# A nanobody against a winged helix-turn-helix regulator

A histidine stood out on one helix of the site, offering both a ring to pack against and nitrogens for hydrogen bonding. The target was a winged helix-turn-helix transcriptional regulator from Sediminibacterium.

Target sequence: MVTTNFNSRFIDNPLNCPVTRAMSIIGGKWKPIILNCIGDKQIRFGKLNQIIPSISNKVLSSELKEMENFGLIKRVEYTEMPPRVEYSLTTAGKTLLPILHELASWGNTNTAKKIIKEFA

Starting nanobody: QVQLQESGGGLVQPGGSLRLSCAASGLTFIFHDRSWYRQAPGKERELVATTSYAGIVTQYADSVKGRFTISRDNAKNTVSLQMNSLKPEDTAVYYCNLKRLRFYGSEDYWGQGTQVTVSS

Computed backbone of the complex, before any changes:
């Protein structure tokens, strides 16, 4: 009996596409912005809100919680008086920074700017 | 502080070649785009070529496509422009540019420029 490989070139579940998985994790307006604002730093909630004034405190809090649940960021607590809590990227989160930079470089092209001007 | 130094300019006959180089020093950040601009007498400065940190996003002015090649060496923090089949219209001061993309804007750094003259 000869078994043949089935044609597996179809995408029958969007999450079988690696790009779709990546966008399910980092897609949307805020997560790329927050990742880049944190970068290699440790940063407080208030400072992030200051850098991104268009995000509400409620949305920033929920985005940070979701990113923590995904393992992209971690809360760092400093034992001092008064105590402070800061956020930093995990090793996994840092691996996204070079990828996000290439996306930003494309977003800065005249092609991308023309698309936004015509369809935004 | 970031400093950029161009080299490789000079006088060349039409049809000739030159290779420009630009060294960067004083960098306190990793990811940046590198570009070459040129400015001819009486004209506005124009983009000649640009390349992203990983080189994935690379673009050329229409007037130089197929003749000029941008390349970068991230270990040495240099960017080069190989200019072949030079024409009198390529005569200009060539400037290297280093651009740090931030979500709240960009930071541009410029060299002092190097003269390229194409004349018989």
């Amino acid at each position: 009996m000869v078994t043949t490989n089935f044609n597996s070139r179809f995408i029958d579940n969007p999450l079988n596409c690696p790009v779709t998985r990546a966008m399910s994790i980092i897609g949307g307006k805020w997560k790329p912005i927050i990742l880049n604002c944190i970068g290699d730093k440790q940063i407080r909630f208030g400072k992030l809100n200051q850098i991104i004034p268009s995000i509400s405190n409620k949305v920033l809090s929920s985005e940070l919680k979701e990113m923590e649940n995904f393992g992209l960021i971690k809360r760092v607590e400093y034992t001092e008086m008064p105590p402070r809590v800061e956020y930093s990227l995990t090793t996994a989160g840092k691996t996204l920074l070079p990828i996000l930079h290439e996306l930003a470089s494309w977003g800065n092209t005249n092609t991308a700017k023309k698309i936004i001007k015509e369809f935004a | 502080q970031v400093q950029l130094q161009e080299s490789g300019g000079g006088l060349v006959q039409p049809g000739g070649s030159l290779r420009l180089s630009c060294a960067a020093s004083g960098l306190t950040f990793i990811f940046h785009d590198r570009s070459w601009y040129r400015q001819a007498p009486g004209k506005e400065r124009e983009l000649v070529a640009t390349t992203s940190y990983a080189g994935i996003v690379t673009q050329y002015a229409d007037s130089v496509k197929g003749r000029f090649t941008i390349s970068r060496d991230n270990a040495k923090n240099t960017v080069s422009l190989q200019m072949n089949s030079l024409k009198p219209e390529d005569t200009a001061v060539y400037y290297c540019n280093l651009k740090r993309l931030r979500f709240y804007g960009s930071e541009d750094y410029w060299g002092q420029g190097t003269q390229v003259t194409v004349s018989s």

All structures and changes in binding came from computation, not experiment. Numbering is sequential along each chain, not by an antibody scheme. Each trial modified the baseline, the best nanobody up to that point.

## Trial 1: H32F and T58I

Binder H32 in CDR1 grazed target H101, while T58 in CDR2 had no consistent contact. The variant was predicted to be strongly affinity-lowering. No reliable pose emerged, which such sparse contacts did not explain.

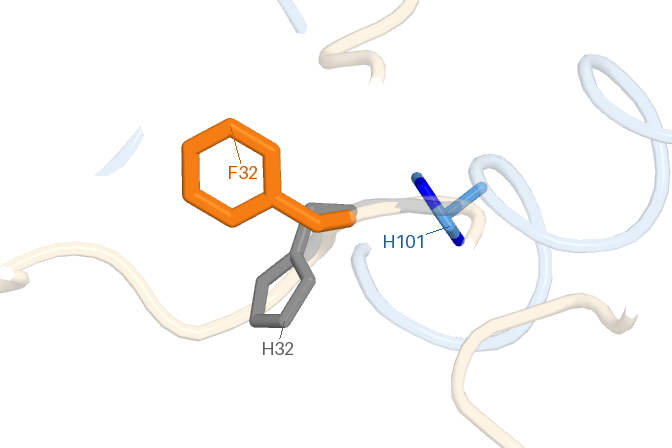
H32F beside target H101, with the old side chain gray, the new one orange and target residues blue. Each close-up shows one of several predicted models, with close polar atoms joined by dashes; the text counts only contacts that most of the models share.

## Trial 2: L101F and F103Y

In CDR3, L101 packed against target H101, A104 and S105, and F103 against target I33. The variant was predicted to bind better and became the baseline. F101 additionally reached target N108, while Y103 added packing on target I52 and a hydrogen bond to S54. The larger side chain and the hydroxyl may both have helped.

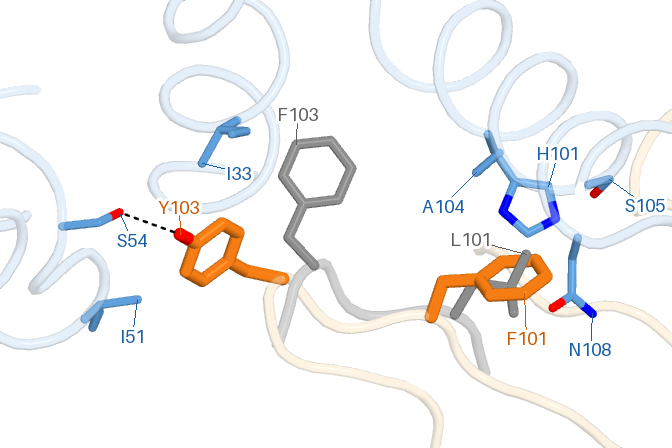
L101F and F103Y with target I33, S54, H101 and N108.

## Trial 3: V57T and F101I

Binder V57 in CDR2 rested on target S105 and W106, and F101 spanned target H101 to N108. With both substitutions, the nanobody became a weaker binder in the model. T57 only brushed the helix and I101 lost N108, suggesting that greater polarity and shorter reach loosened the packing.

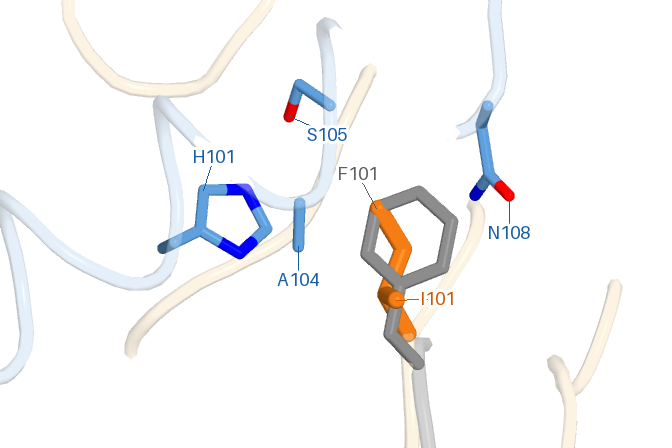
F101I with target H101, A104, S105 and N108.

## Trial 4: S52P and G55E

In CDR2, S52 hydrogen-bonded to target E102, which G55 skimmed. Against the baseline, the pair sharply lowered predicted affinity, leaving no dependable pose. Proline cannot donate a hydrogen bond, and the added glutamate may have repelled E102.

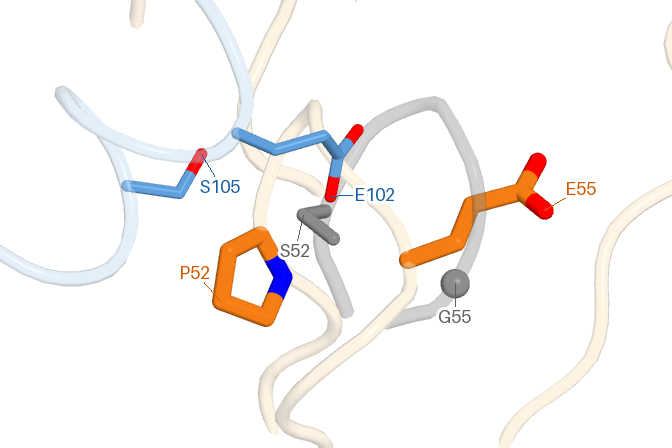
S52P and G55E laid onto the earlier pose, near target E102 and S105.

## Trial 5: F31V and S52Y

Binder F31 in CDR1 covered target L97, P98 and H101, while S52 bonded to target E102. The predictions marked this variant as severely affinity-lowering. It could not be placed confidently. Valine may have covered too little, or tyrosine may have crowded the serine's niche.

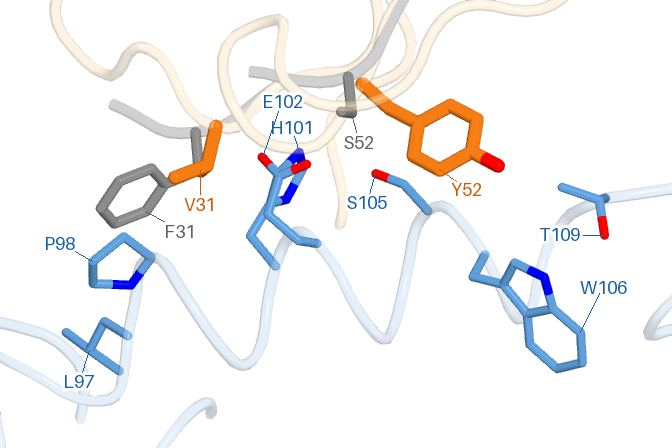
F31V and S52Y laid onto the earlier pose, near target L97, P98, H101 and E102.

## Trial 6: D33T and F101I

Binder D33 in CDR1 hydrogen-bonded to target H101 and S105, both also touched by F101. The variant was expected to bind far worse, and its pose was unresolved. F101I had retained a pose in trial 3, so suspicion fell on losing the carboxylate.

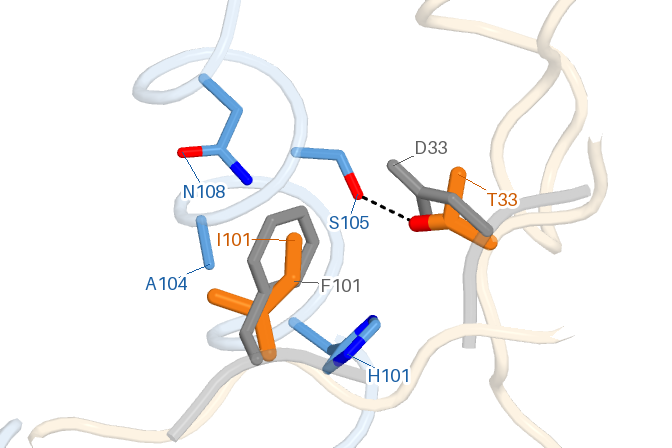
D33T and F101I with target H101, A104, S105 and N108.

## Trial 7: S52P and K99S

Binder S52 bonded to target E102, and K99 in CDR3 lightly touched target N108. Once these were replaced, the nanobody became a much weaker predicted binder, without a credible pose. All three variants lacking S52 had now done this, implicating the serine, although none changed it alone.

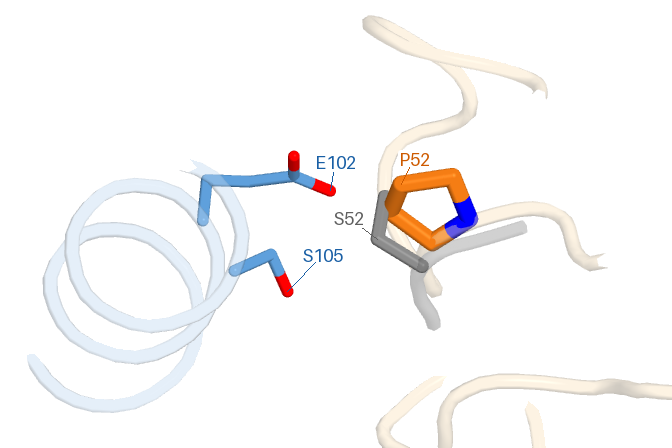
S52P near target E102 and S105.

## Trial 8: F31Y and Y104M

Binder F31 lay on target L97, P98 and H101, whereas Y104 in CDR3 had no stable partner. These substitutions raised computed affinity and were carried forward. Y31 kept the same contacts and M104 just reached target I51, too little change to explain the gain.

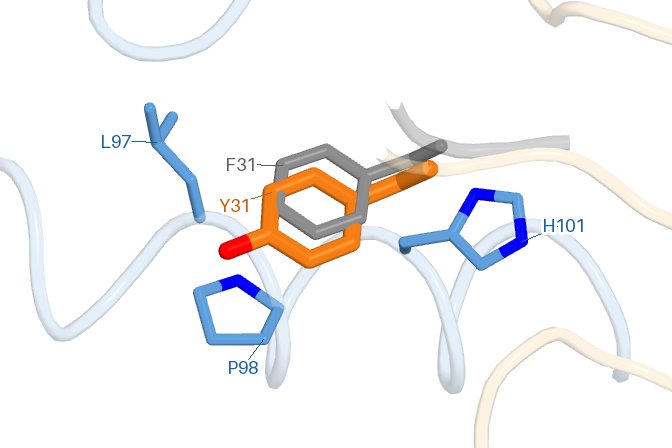
F31Y against target L97, P98 and H101.

## Trial 9: Y53P and V57G

In CDR2, Y53 made a backbone hydrogen bond with target E102, and V57 packed on target S105 and W106. The variant was classed as strongly affinity-lowering in the prediction. No convincing pose remained. Proline removes the backbone NH and glycine the packing side chain, so either could have unseated the loop.

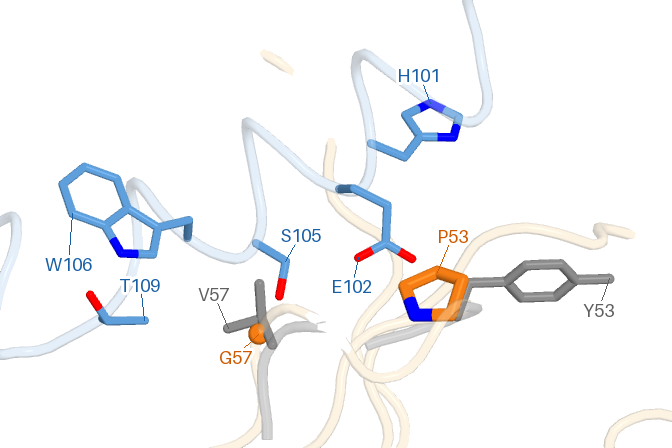
Y53P and V57G near target E102, S105 and W106.

## Trial 10: Y31H and Y53W

Binder Y31 covered target L97, P98 and H101, and Y53 held its backbone bond with target E102. The variant was modelled as binding worse. Yet those contacts survived, and W53 added packing on target H101. Perhaps the smaller, more polar histidine suited the leucine and proline less well.

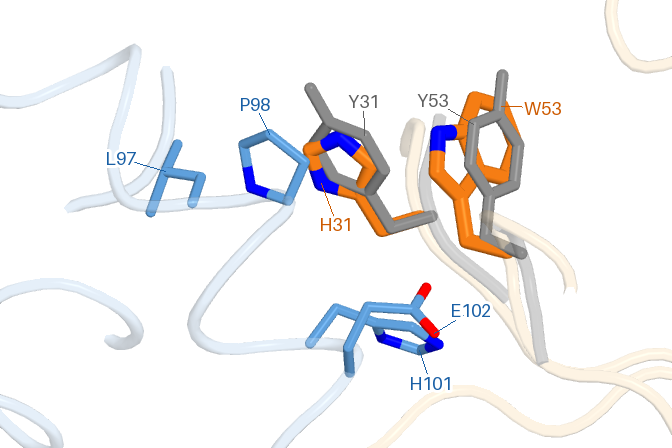
Y31H and Y53W with target L97, P98, H101 and E102.

## Trial 11: I56L and Y103Q

Binder I56 in CDR2 leaned on target E102, while Y103 engaged target I33, I52 and S54. With these substitutions, the nanobody was expected to be a weaker binder. L56 kept its packing and gained a backbone bond with E102, but Q103 traded the tyrosine's partners for target C37 and I51. Losing the ring and the S54 bond probably dominated.

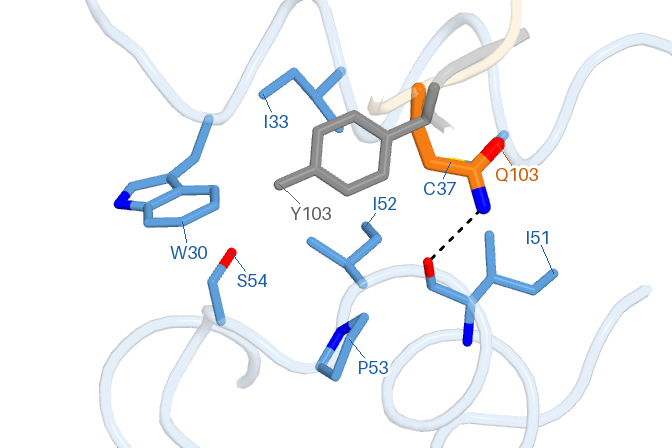
Y103Q among target I33, C37, I51, I52 and S54.

## Trial 12: F29W and H32L

In CDR1, F29 had no lasting contact and H32 grazed target H101. The pair raised predicted affinity and formed the next baseline. W29 packed on target G39, D40 and L97, while L32 stayed peripheral. Binder Y31 and Y53 also gained backbone hydrogen bonds with target H101. The larger indole plausibly extended the interface, though leucine may have helped settle the loop.

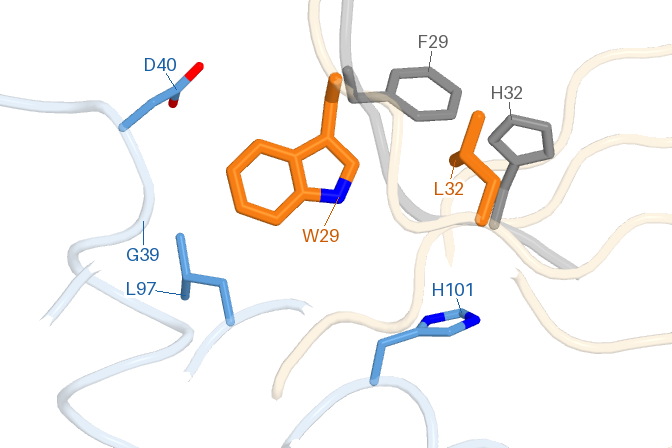
F29W and H32L with target G39, D40, L97 and H101.

## Trial 13: I56V and Y103I

Binder I56 now only skimmed target E102, and Y103 still engaged target I33, I52 and S54. The variant was predicted to be heavily affinity-lowering. V56 remained marginal. I103 packed on target I33, C37, I51 and I52 but lost the S54 bond, and binder M104 lost a contact it had acquired with target P53. Hydrophobic packing alone apparently could not replace tyrosine.

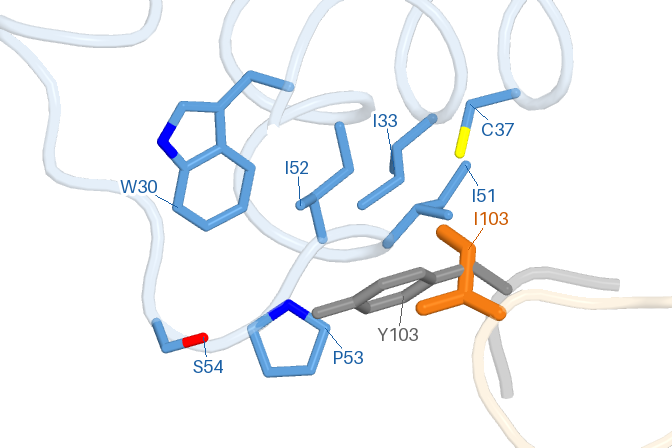
Y103I among target I33, C37, I51, I52 and S54.

## Trial 14: T28N and I56R

Binder T28 in CDR1 brushed target D40, as I56 did target E102. The variant was computed to bind worse. N28 stayed marginal, while R56 packed on E102 and made a backbone bond with it, though no salt bridge. These contacts did not account for the decline.

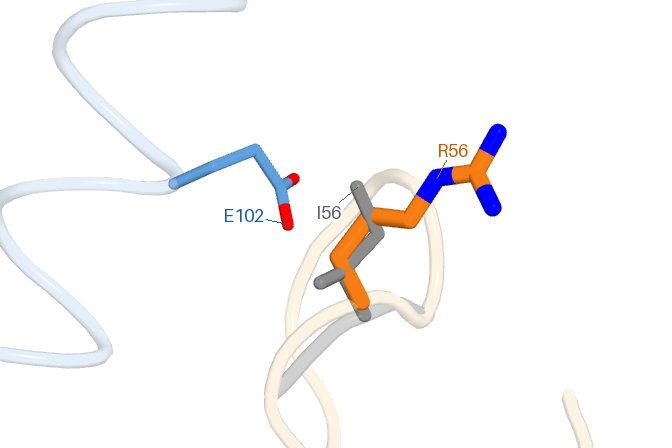
I56R beside target E102.

## Trial 15: R102F and Y103F

Binder R102 in CDR3 sat near the like-charged target K41, and Y103 bonded to target S54. After both changes, the nanobody became a weaker predicted binder. F102 found no steady partner. F103 kept target I33 and I52 but lost S54, and binder F101 slipped off target S105. Those losses seemingly outweighed any relief of repulsion.

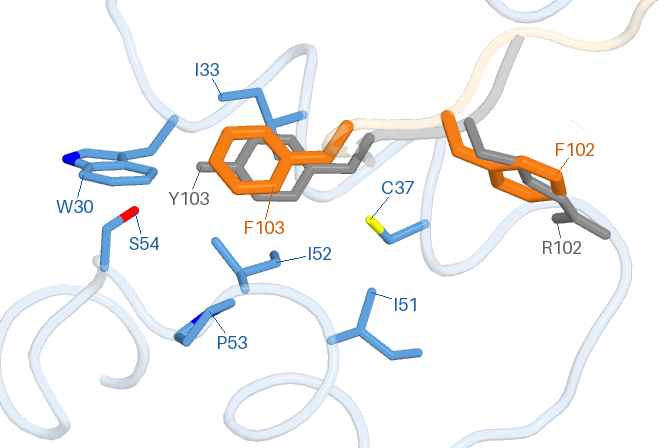
R102F and Y103F, with target I33, I52 and S54 among the residues drawn.

## Trial 16: L32A and D33N

Binder L32 grazed target H101, and D33 bonded to target H101 and S105. Relative to the baseline, the pair lowered modelled affinity. A32 remained peripheral, N33 kept only the S105 bond, and binder W29 lost its packing. The amide was probably a poorer partner for histidine, and alanine may have supported CDR1 less well.

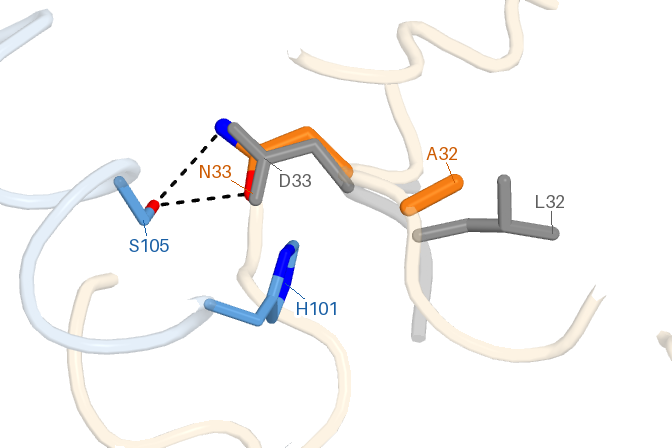
L32A and D33N near target H101 and S105.

## What this target wants from a binder

The best design came from trial 12 and carried F29W, F31Y, H32L, L101F, F103Y and Y104M. It had a confidently modelled interface and was predicted to bind far better than the start.

Final nanobody: QVQLQESGGGLVQPGGSLRLSCAASGLTWIYLDRSWYRQAPGKERELVATTSYAGIVTQYADSVKGRFTISRDNAKNTVSLQMNSLKPEDTAVYYCNLKRFRYMGSEDYWGQGTQVTVSS

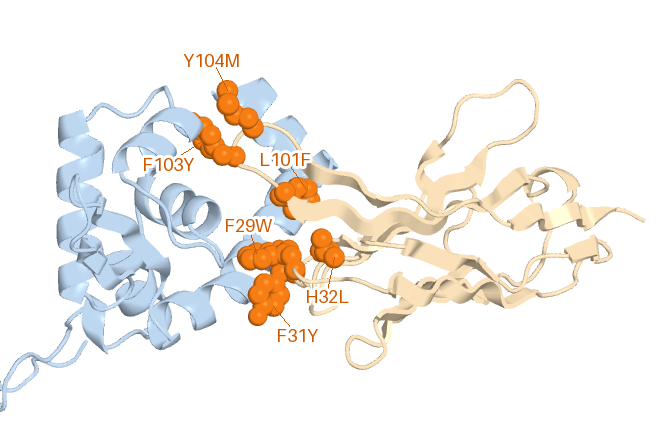
The final complex, with the target pale blue, the binder pale orange and side chains differing from the start as orange spheres.

Because substitutions came in pairs, individual preferences remained inferences. The predictions favored a polar core, with binder D33 bonding to target H101 and S105, and a small S52 and the CDR2 backbone engaging target E102.

Around it they favored hydrophobic and aromatic packing: binder W29 on target G39, D40 and L97, Y31 on target L97, P98 and H101, V57 on target S105 and W106, and F101 along the helix to target N108. Binder position 103 did best with tyrosine, whose ring met target I33 and I52 while its hydroxyl could bond to S54.

The predictions disfavored proline at binder positions 52 and 53, bulk at 52, loss of the carboxylate at 33, smaller side chains at 31 and 101, threonine or glycine at 57, and any tested replacement of Y103.